Biochemist: The target is a TIGR01244 family protein from Sphingomonadales, possibly just one domain of it: MTICKHLSPNLAVRPQLGPAEIGELAAQGFKGIINARPDDEEPGQPKSSELEAEANRHGLAYTHIPVIPGQATPDDGIRFAEALRQCDGKVISFCRSGARAASLWELAGKPQ

The starting binder is a nanobody: EVQLVESGGGLVQPGGSLRLSCAASGGTFSDSPMGWFRQAPGKEREFVAAILVSLDVTAYADSVKGRFTISADNSKNTAYLQMNSLKPEDTAVYYCAKRRYGGTDDWGQGTLVTVSS

Backbone model:
């Protein structure tokens, strides 16, 4: 069951993803992943380093912009915009629920 | 780890309505997708509807669009499937599912819906 929210033609946001899903995202044409979730927010949460290693195995760009809920900064938005610009194609971003990832997109000025 | 209990199935005439419920309990709760699948006799299990409450997104199979509505009550950890204008081809065992990290789904035991005159 795959469900995400498309914020632009080149950006979707979703809840936490696992390593096994990264190959599926690559097959769907995604070129990059932005993880907005700090490590260790809950038991069983995949570590960013594990997800990054799997993304690299599939040739996906990977950026970790950890945001504590309600505490995104303008610098986080700048990093988000830069990560999007560096990907020539579709990007998927996530946190626990997807809401922080959507907030970073808004702080970045809603880039395409 | 998450336990899903479906209810609301039964026998209904064509054109009728049913409302299915899926109560989730146990395990660590997260803001993950919840959904409904169905399996008719002799057929593979097929997607019906899904909801992602945190982002206010729903998705439906083409065969049920306009007739079925998925919703959720986060305070009760319950998803609902309102099924209107039921047809004989909607006859199936309906399963609730909740996505775990890494692509594994938790499944309920299923509730039978029979649409027959």
């Amino acid at each position: 069951m795959t469900i995400c929210k498309h914020l632009s033609p080149n950006l979707a946001v979703r809840p936490q993803l696992g390593p096994a899903e990264i190959g599926e995202l690559a097959a769907q044409g995604f070129k990059g992943i932005i993880n907005a979730r700090p490590d260790d927010e809950e038991p069983g949460q995949p570590k960013s380093s594990e997800l990054e290693a799997e993304a690299n195995r599939h040739g996906l760009a990977y950026t970790h912009i950890p945001v504590i809920p309600g505490q995104a900064t303008p610098d986080d938005g700048i990093r988000f915009a830069e990560a999007l610009r560096q990907c020539d194609g579709k990007v998927i971003s996530f946190c626990r629920s997807g809401a922080r990832a959507a907030s970073l997109w808004e702080l970045a000025g809603k880039p395409q | 780890e998450v336990q899903l209990v479906e209810s609301g199935g039964g026998l209904v005439q064509p054109g009728g309505s049913l409302r299915l419920s899926c109560a989730a309990s146990g395990g660590t709760f997260s803001d993950s997708p919840m959904g409904w699948f169905r399996q008719a006799p002799g057929k593979e299990r097929e997607f019906v509807a899904a909801i992602l409450v945190s982002l206010d997104v729903t998705a439906y199979a083409d065969s049920v669009k306009g007739r079925f509505t998925i919703s959720a009550d986060n305070s009760k950890n319950t998803a609902y499937l309102q099924m209107n204008s039921l047809k004989p081809e909607d006859t199936a065992v309906y399963y609730c599912a909740k996505r775990r990290y890494g692509g594994t789904d938790d499944w309920g035991q299923g509730t039978l819906v029979t649409v027959s005159s």

Where do they meet?

Structural biologist: The structures and binding changes here are all computed predictions, not measurements. Numbering is sequential along each chain, with no antibody scheme. The binder's CDR2 lies against target Ile3, Lys5, Val13, Pro15 and Ser97. Binder Pro33, Phe37 and Ala50 gather around target Met1. In CDR3, Arg99 pairs with target Glu21, and Tyr101 reaches the target loop from Glu42 to Pro46.

Biochemist: The first round is Ser54Ala/Val57Leu/Gly102Asp. Ser54 hydrogen-bonds to the backbone of target Ser97, Val57 rests on target Ile3 and Lys5, and Gly102 grazes the target around Ala20. How does the variant's affinity compare with the start?

Structural biologist: It is predicted to fall short, so the start remains the current lead. Ala54 loses the hydrogen bond, Leu57 adds target Cys4, and Asp102 bonds backbone to backbone with target Ala20. Binder Leu55 comes away from target Lys5, which may contribute to the loss.

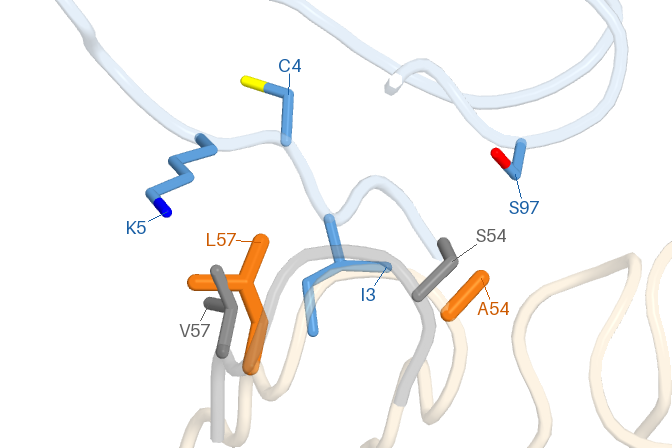
Val57Leu and Ser54Ala, with old side chains gray, new ones orange, and target Ile3, Cys4, Lys5 and Ser97 blue. Here and below, any dashes link polar atoms that lie close in one sampled model; the discussion ignores those that don't recur across predictions.

Biochemist: With Leu52Phe/Tyr101Ile, would binding get stronger? Leu52 in CDR2 sits on target Ile3 and Pro15, and Tyr101 hydrogen-bonds to target Arg37 and Glu42.

Structural biologist: No, it is expected to weaken greatly. No reliable pose emerges. Isoleucine lacks tyrosine's ring and hydroxyl, but either change could be responsible.

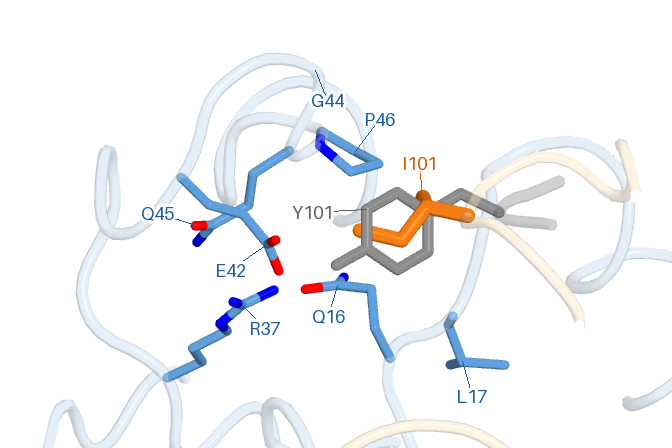
Tyr101Ile near target Gln16, Arg37 and Glu42.

Biochemist: Does Val53Pro/Ser54Ala/Val57Leu bring stronger binding? Val53 has no steady contact, while the other two meet target Ser97, Ile3 and Lys5.

Structural biologist: No, predicted binding drops sharply, and the binder's placement is uncertain. Proline might distort the CDR2 backbone, though its effect isn't isolated.

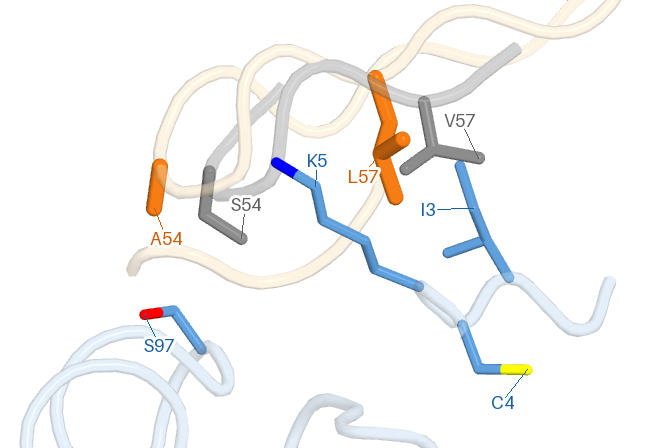
Val57Leu and Ser54Ala with target Ile3, Lys5 and Ser97.

Biochemist: Will Ser54Thr/Leu55Arg/Gly103Asp engage the target more strongly? Ser54 bonds to target Ser97, Leu55 nestles among target Lys5, Val13 and Gly98, and Gly103 brushes target Glu21.

Structural biologist: No, far less strongly in the prediction, with no dependable pose. Arginine near target Lys5 and aspartate near target Glu21 could both meet repulsion.

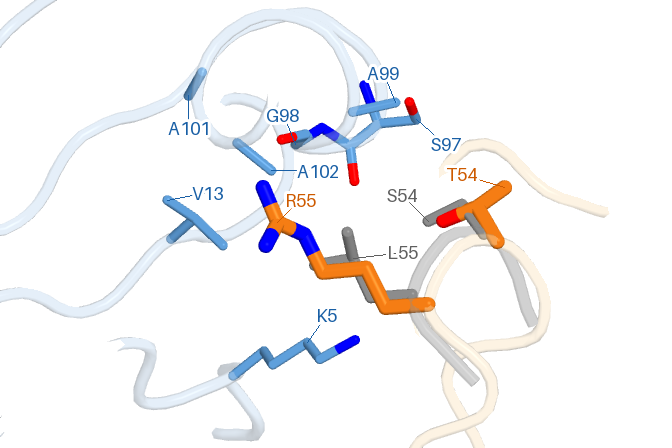
Leu55Arg and Ser54Thr, laid onto the earlier pose, near target Lys5, Val13 and Ser97.

Biochemist: Is Thr28Ser/Ala59Pro worth synthesizing for tighter binding? Thr28 in CDR1 has no stable contact, and Ala59 in CDR2 just reaches target Ile3.

Structural biologist: Probably not; predicted binding looks unchanged, so the start stays. Ser28 skims target Arg96 and Pro59 skims target Ile3, so both seem peripheral, although some packing is lost elsewhere.

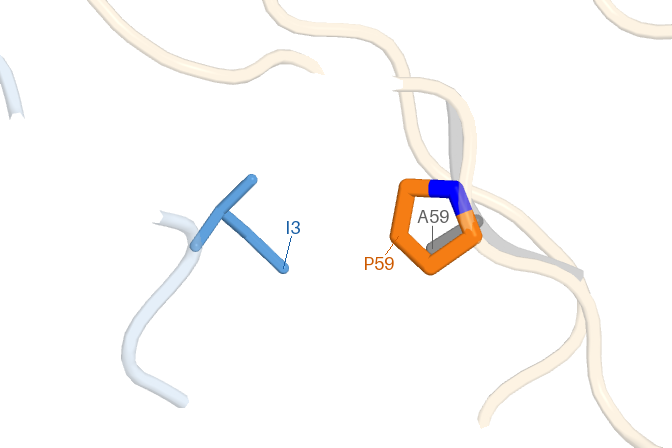
Ala59Pro beside target Ile3.

Biochemist: Does Ala50Trp/Val57Met compromise recognition? In CDR2, Ala50 lies against target Met1, and Val57 against target Ile3 and Lys5.

Structural biologist: Yes, severely, according to the prediction. The pose is unresolved, but tryptophan may overfill the space beside target Met1.

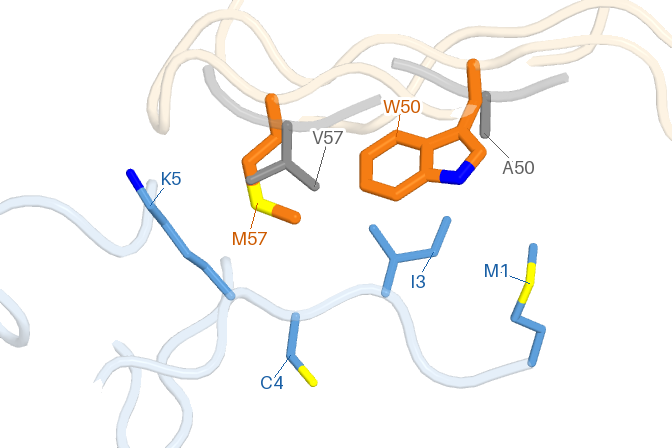
Val57Met and Ala50Trp with target Met1, Ile3 and Lys5.

Biochemist: How does Ser32Gly/Tyr101Trp/Gly102Asp compare in affinity? Ser32 in CDR1 makes no lasting contact, Tyr101 lies between target Gln16 and the Glu42 loop, and Gly102 grazes target Ala20.

Structural biologist: It is predicted to outperform the start and becomes the current lead. Trp101 gives up tyrosine's hydrogen bonds but contacts target Gln16, Glu42, Gly44 and Arg96. Asp102 bonds through its backbone to target Ala20, and Gly32 brushes target Pro15. The broader ring may suit these loops, though no change earns the credit alone.

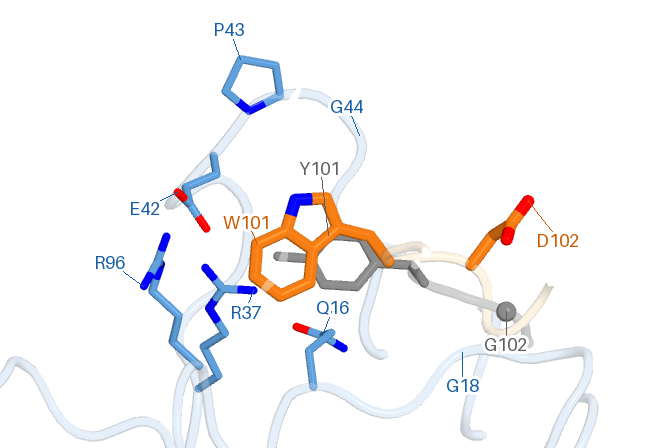
Tyr101Trp and Gly102Asp with target Gln16, Glu42 and Arg96.

Biochemist: Would adding Pro33Asp/Gly103Lys strengthen binding? Pro33 covers target Met1 and Ile3, while Gly103 lightly touches target Gly18, Ala20 and Glu21.

Structural biologist: No, it is expected to weaken instead. Asp33 forms a salt bridge with target Arg14, but Lys103 finds no steady partner and binder Phe37 leaves target Met1. The charge pair may not repay the lost nonpolar packing.

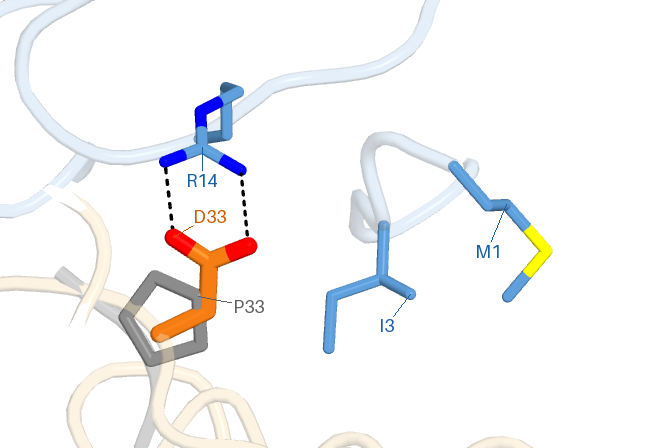
Pro33Asp with target Met1, Ile3 and Arg14.

Biochemist: Does Pro33Gly/Leu55Tyr give stronger binding than the current lead? Pro33 rests on target Met1 and Ile3, and Leu55 on target Lys5, Val13, Arg14 and Gly98.

Structural biologist: No, computed binding weakens greatly. Gly33 holds no steady contact. Tyr55 keeps target Lys5 and Val13 and hydrogen-bonds to the backbone of target Ser97. Losing proline's packing and rigidity could outweigh that bond.

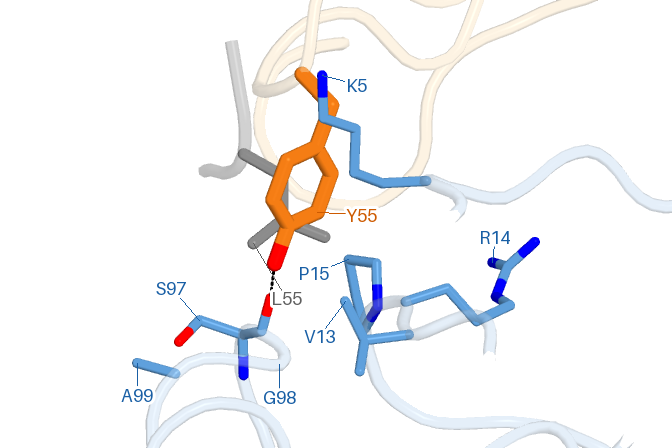
Leu55Tyr among target Lys5, Val13 and Ser97.

Biochemist: Will Leu55Phe/Asp105Leu let the binder engage more strongly? Leu55 occupies that same patch, and Asp105 in CDR3 scarcely reaches target Met1.

Structural biologist: Yes, more strongly in the prediction, making this the current lead. Phe55 keeps leucine's partners, and Leu105 stays marginal. Binder Leu52 gains target Cys4, and binder Arg99 adds a salt bridge to target Glu24. A nonpolar ring may fill the patch better, though removing aspartate's charge could also help.

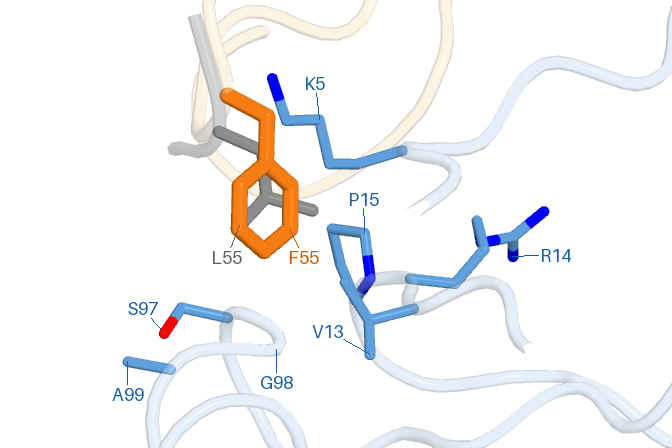
Leu55Phe among target Lys5, Val13, Arg14 and Gly98.

Biochemist: Is Ser54Asp/Asp102Tyr worth making? Ser54 and Asp102 hydrogen-bond to the target backbone at Ser97 and Ala20, respectively.

Structural biologist: No, it is predicted to bind far worse. Without a trustworthy pose, contacts can't say whether the charge or the bulk is responsible.

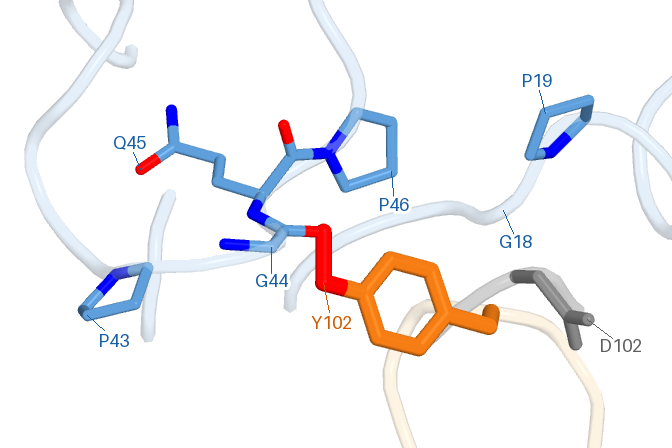
Asp102Tyr near target Gly18, Pro19 and Gly44.

Biochemist: Does Asp31Lys/Pro33Trp compromise recognition? In CDR1, Asp31 now forms a salt bridge with target Arg96, and Pro33 meets target Ile3 and Arg14.

Structural biologist: Yes, modelled recognition suffers badly, and the pose is uncertain. Lysine could repel target Arg96, and tryptophan may not fit proline's space.

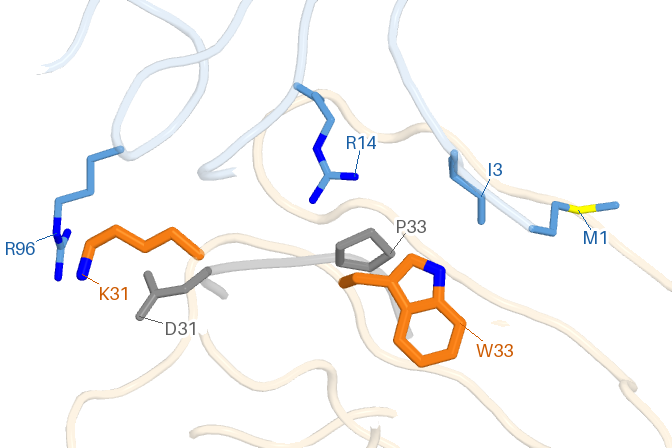
Asp31Lys and Pro33Trp with target Ile3, Arg14 and Arg96.

Biochemist: How does Ala50Met/Arg99Lys/Trp101Arg compare with the current lead? Ala50 touches target Met1 and Ile3, Arg99 bridges target Glu21 and Glu24, and Trp101 leans on target Gln16.

Structural biologist: Its predicted affinity falls far short, with no settled pose. Three contact points change together, so the cause stays open.

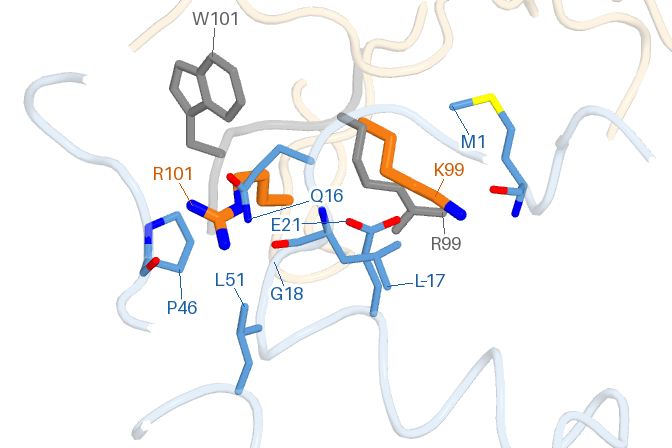
Arg99Lys and Trp101Arg, laid onto the earlier pose, near target Met1, Gln16 and Glu21.

Biochemist: If the binder carried Phe55Gln/Val57Tyr, would it bind more tightly? Phe55 covers target Lys5, Val13, Arg14 and Gly98, and Val57 meets target Ile3 and Lys5.

Structural biologist: No, binding is expected to be much weaker. Tyr57 adds target Cys4. Gln55 makes a backbone hydrogen bond to target Lys5 but loses Val13 and Arg14, suggesting that nonpolar coverage matters more here, though tyrosine's bulk may also hurt.

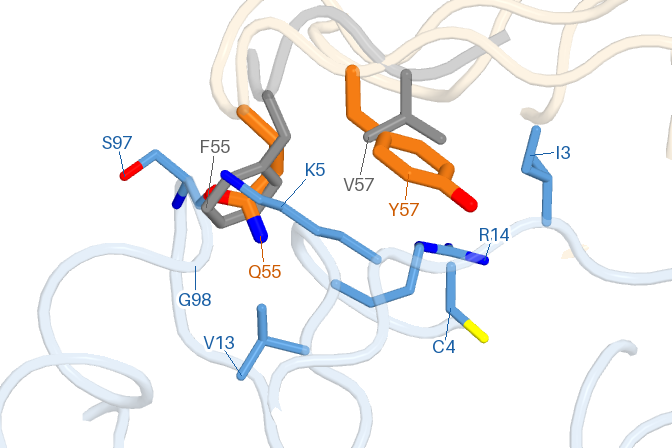
Phe55Gln and Val57Tyr with target Ile3, Cys4, Lys5 and Val13.

Biochemist: Does Gly32Asp/Phe55Gln/Arg99Lys strengthen binding? Gly32 brushes target Pro15, Phe55 covers the patch around target Val13, and Arg99 holds target Met1, Glu21 and Glu24.

Structural biologist: No, predicted binding falls steeply. Asp32 has no steady partner, and Gln55 again loses target Val13. Lys99 keeps target Met1 and Glu21 but not Glu24, perhaps because its amine spans less than arginine's guanidinium group.

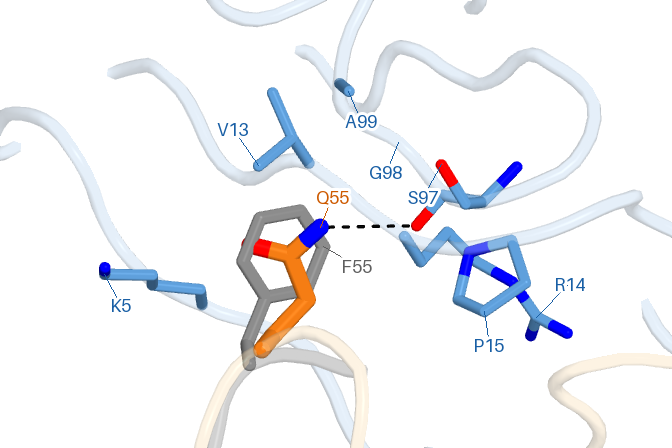
Phe55Gln near target Lys5, Val13 and Ser97.

Biochemist: Will Pro33Leu/Trp101His/Leu105Ser engage the target more strongly? Pro33 rests against target Ile3 and Arg14, Trp101 against target Gln16, and Leu105 just reaches target Met1.

Structural biologist: No, much less strongly in the prediction, and the binder can't be placed reliably. Histidine's smaller ring may cover too little, or leucine may fit poorly in proline's place.

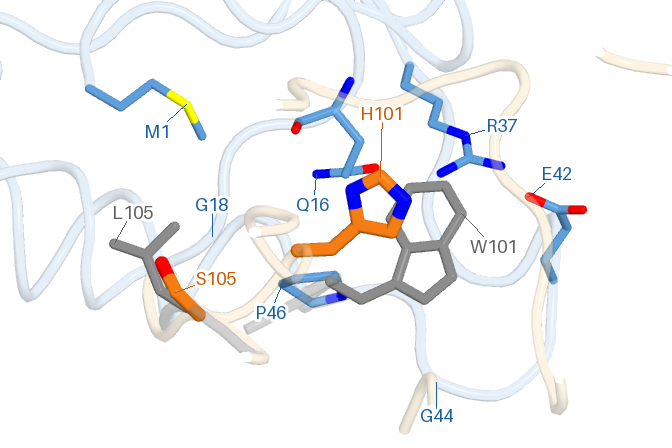
Trp101His and Leu105Ser, laid onto the earlier pose, near target Met1, Gln16 and Glu42.

Biochemist: Is Ser54Val/Thr104Tyr worth synthesizing for tighter binding? Ser54 bonds to the backbone of target Ser97, and Thr104 in CDR3 grazes target Ala20.

Structural biologist: Likely yes; predicted binding is stronger, and this becomes the current lead. Val54 trades the hydrogen bond for packing against target Pro15, Tyr104 settles on target Ala20, and binder Trp101 picks up target Arg37 and Arg96, although binder Asp31 loses its salt bridge. Added nonpolar contact from either loop may explain the gain.

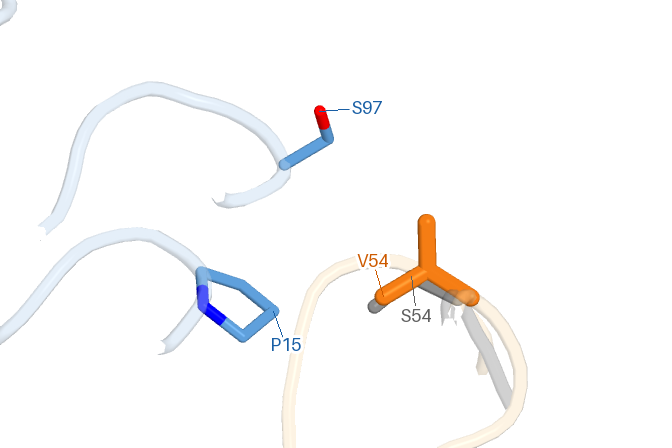
Ser54Val with target Pro15 and Ser97.

Biochemist: Does Phe55Leu/Asp102Thr compromise recognition? Phe55 now lies against target Lys5, Val13, Ser97 and Gly98, and Asp102 bonds backbone to backbone with target Ala20.

Structural biologist: Yes, the predicted loss is large. Thr102 keeps the backbone bond. Leu55 exchanges target Ser97 and Gly98 for Arg14, while binder Pro33 and Leu52 lose some packing. Leucine may underfill the patch, though threonine could share the responsibility.

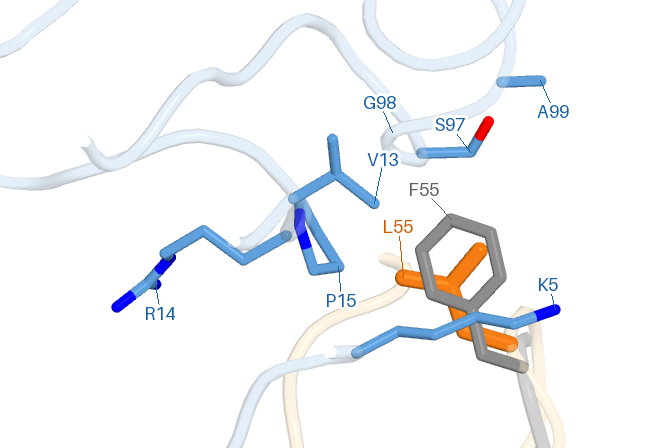
Phe55Leu among target Lys5, Val13, Arg14 and Ser97.

Biochemist: How does Gly32Asn/Asp102Glu/Gly103Tyr compare with the current lead in affinity? Gly32 skims target Pro15, Asp102 bonds to target Ala20, and Gly103 brushes target Gly18, Ala20 and Glu21.

Structural biologist: It is predicted to fall far short. Asn32 stays marginal, and Tyr103 finds no lasting contact. Glu102 loses the backbone bond and approaches target Glu21, where like charges may repel. Binder Phe37 and Ala50 also come off target Met1.

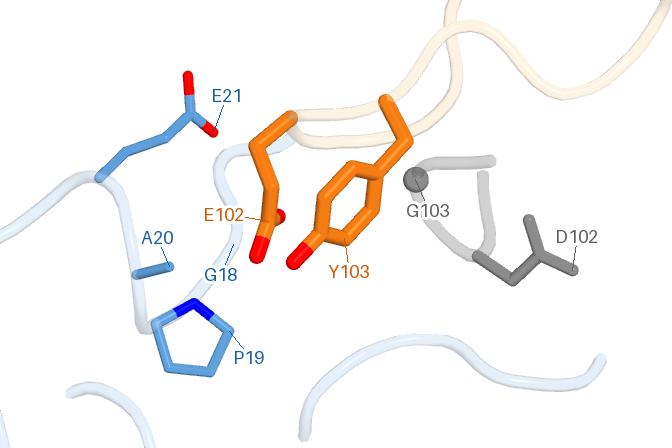
Asp102Glu and Gly103Tyr, with the old binder laid onto the new pose, near target Gly18, Ala20 and Glu21.

Biochemist: Which design is best overall?

Structural biologist: The one carrying Ser32Gly/Ser54Val/Leu55Phe/Tyr101Trp/Gly102Asp/Thr104Tyr/Asp105Leu. It is predicted to bind far better than the start, with a confidently modelled interface. Its sequence is: EVQLVESGGGLVQPGGSLRLSCAASGGTFSDGPMGWFRQAPGKEREFVAAILVVFDVTAYADSVKGRFTISADNSKNTAYLQMNSLKPEDTAVYYCAKRRWDGYLDWGQGTLVTVSS

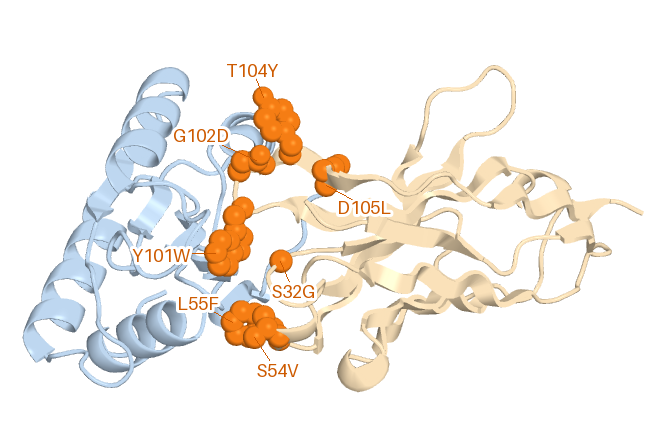
The final complex, with the target pale blue, the binder pale orange, and side chains that differ from the start as orange spheres.

Biochemist: So what does this target want from a binder?

Structural biologist: The changes come in groups, so preferences at single positions are inferences. The predictions favor compact nonpolar side chains at binder Pro33, Ala50 and Val57, which join Phe37 and Leu52 around target Met1 and Ile3. In CDR2, they favor Val54 against target Pro15 and the nonpolar ring of Phe55 over target Lys5 and Val13. In CDR3, they favor Arg99 bridging target Glu21 and Glu24, a large aromatic at 101 among the target's loops, and Asp102 and Tyr104 holding target Ala20.

They disfavor variants that replace binder Pro33, enlarge positions 50 or 57, put polar or charged groups at 55, or give up the large ring at 101. Like charges close to target Lys5, Glu21 or Arg96 also look best avoided.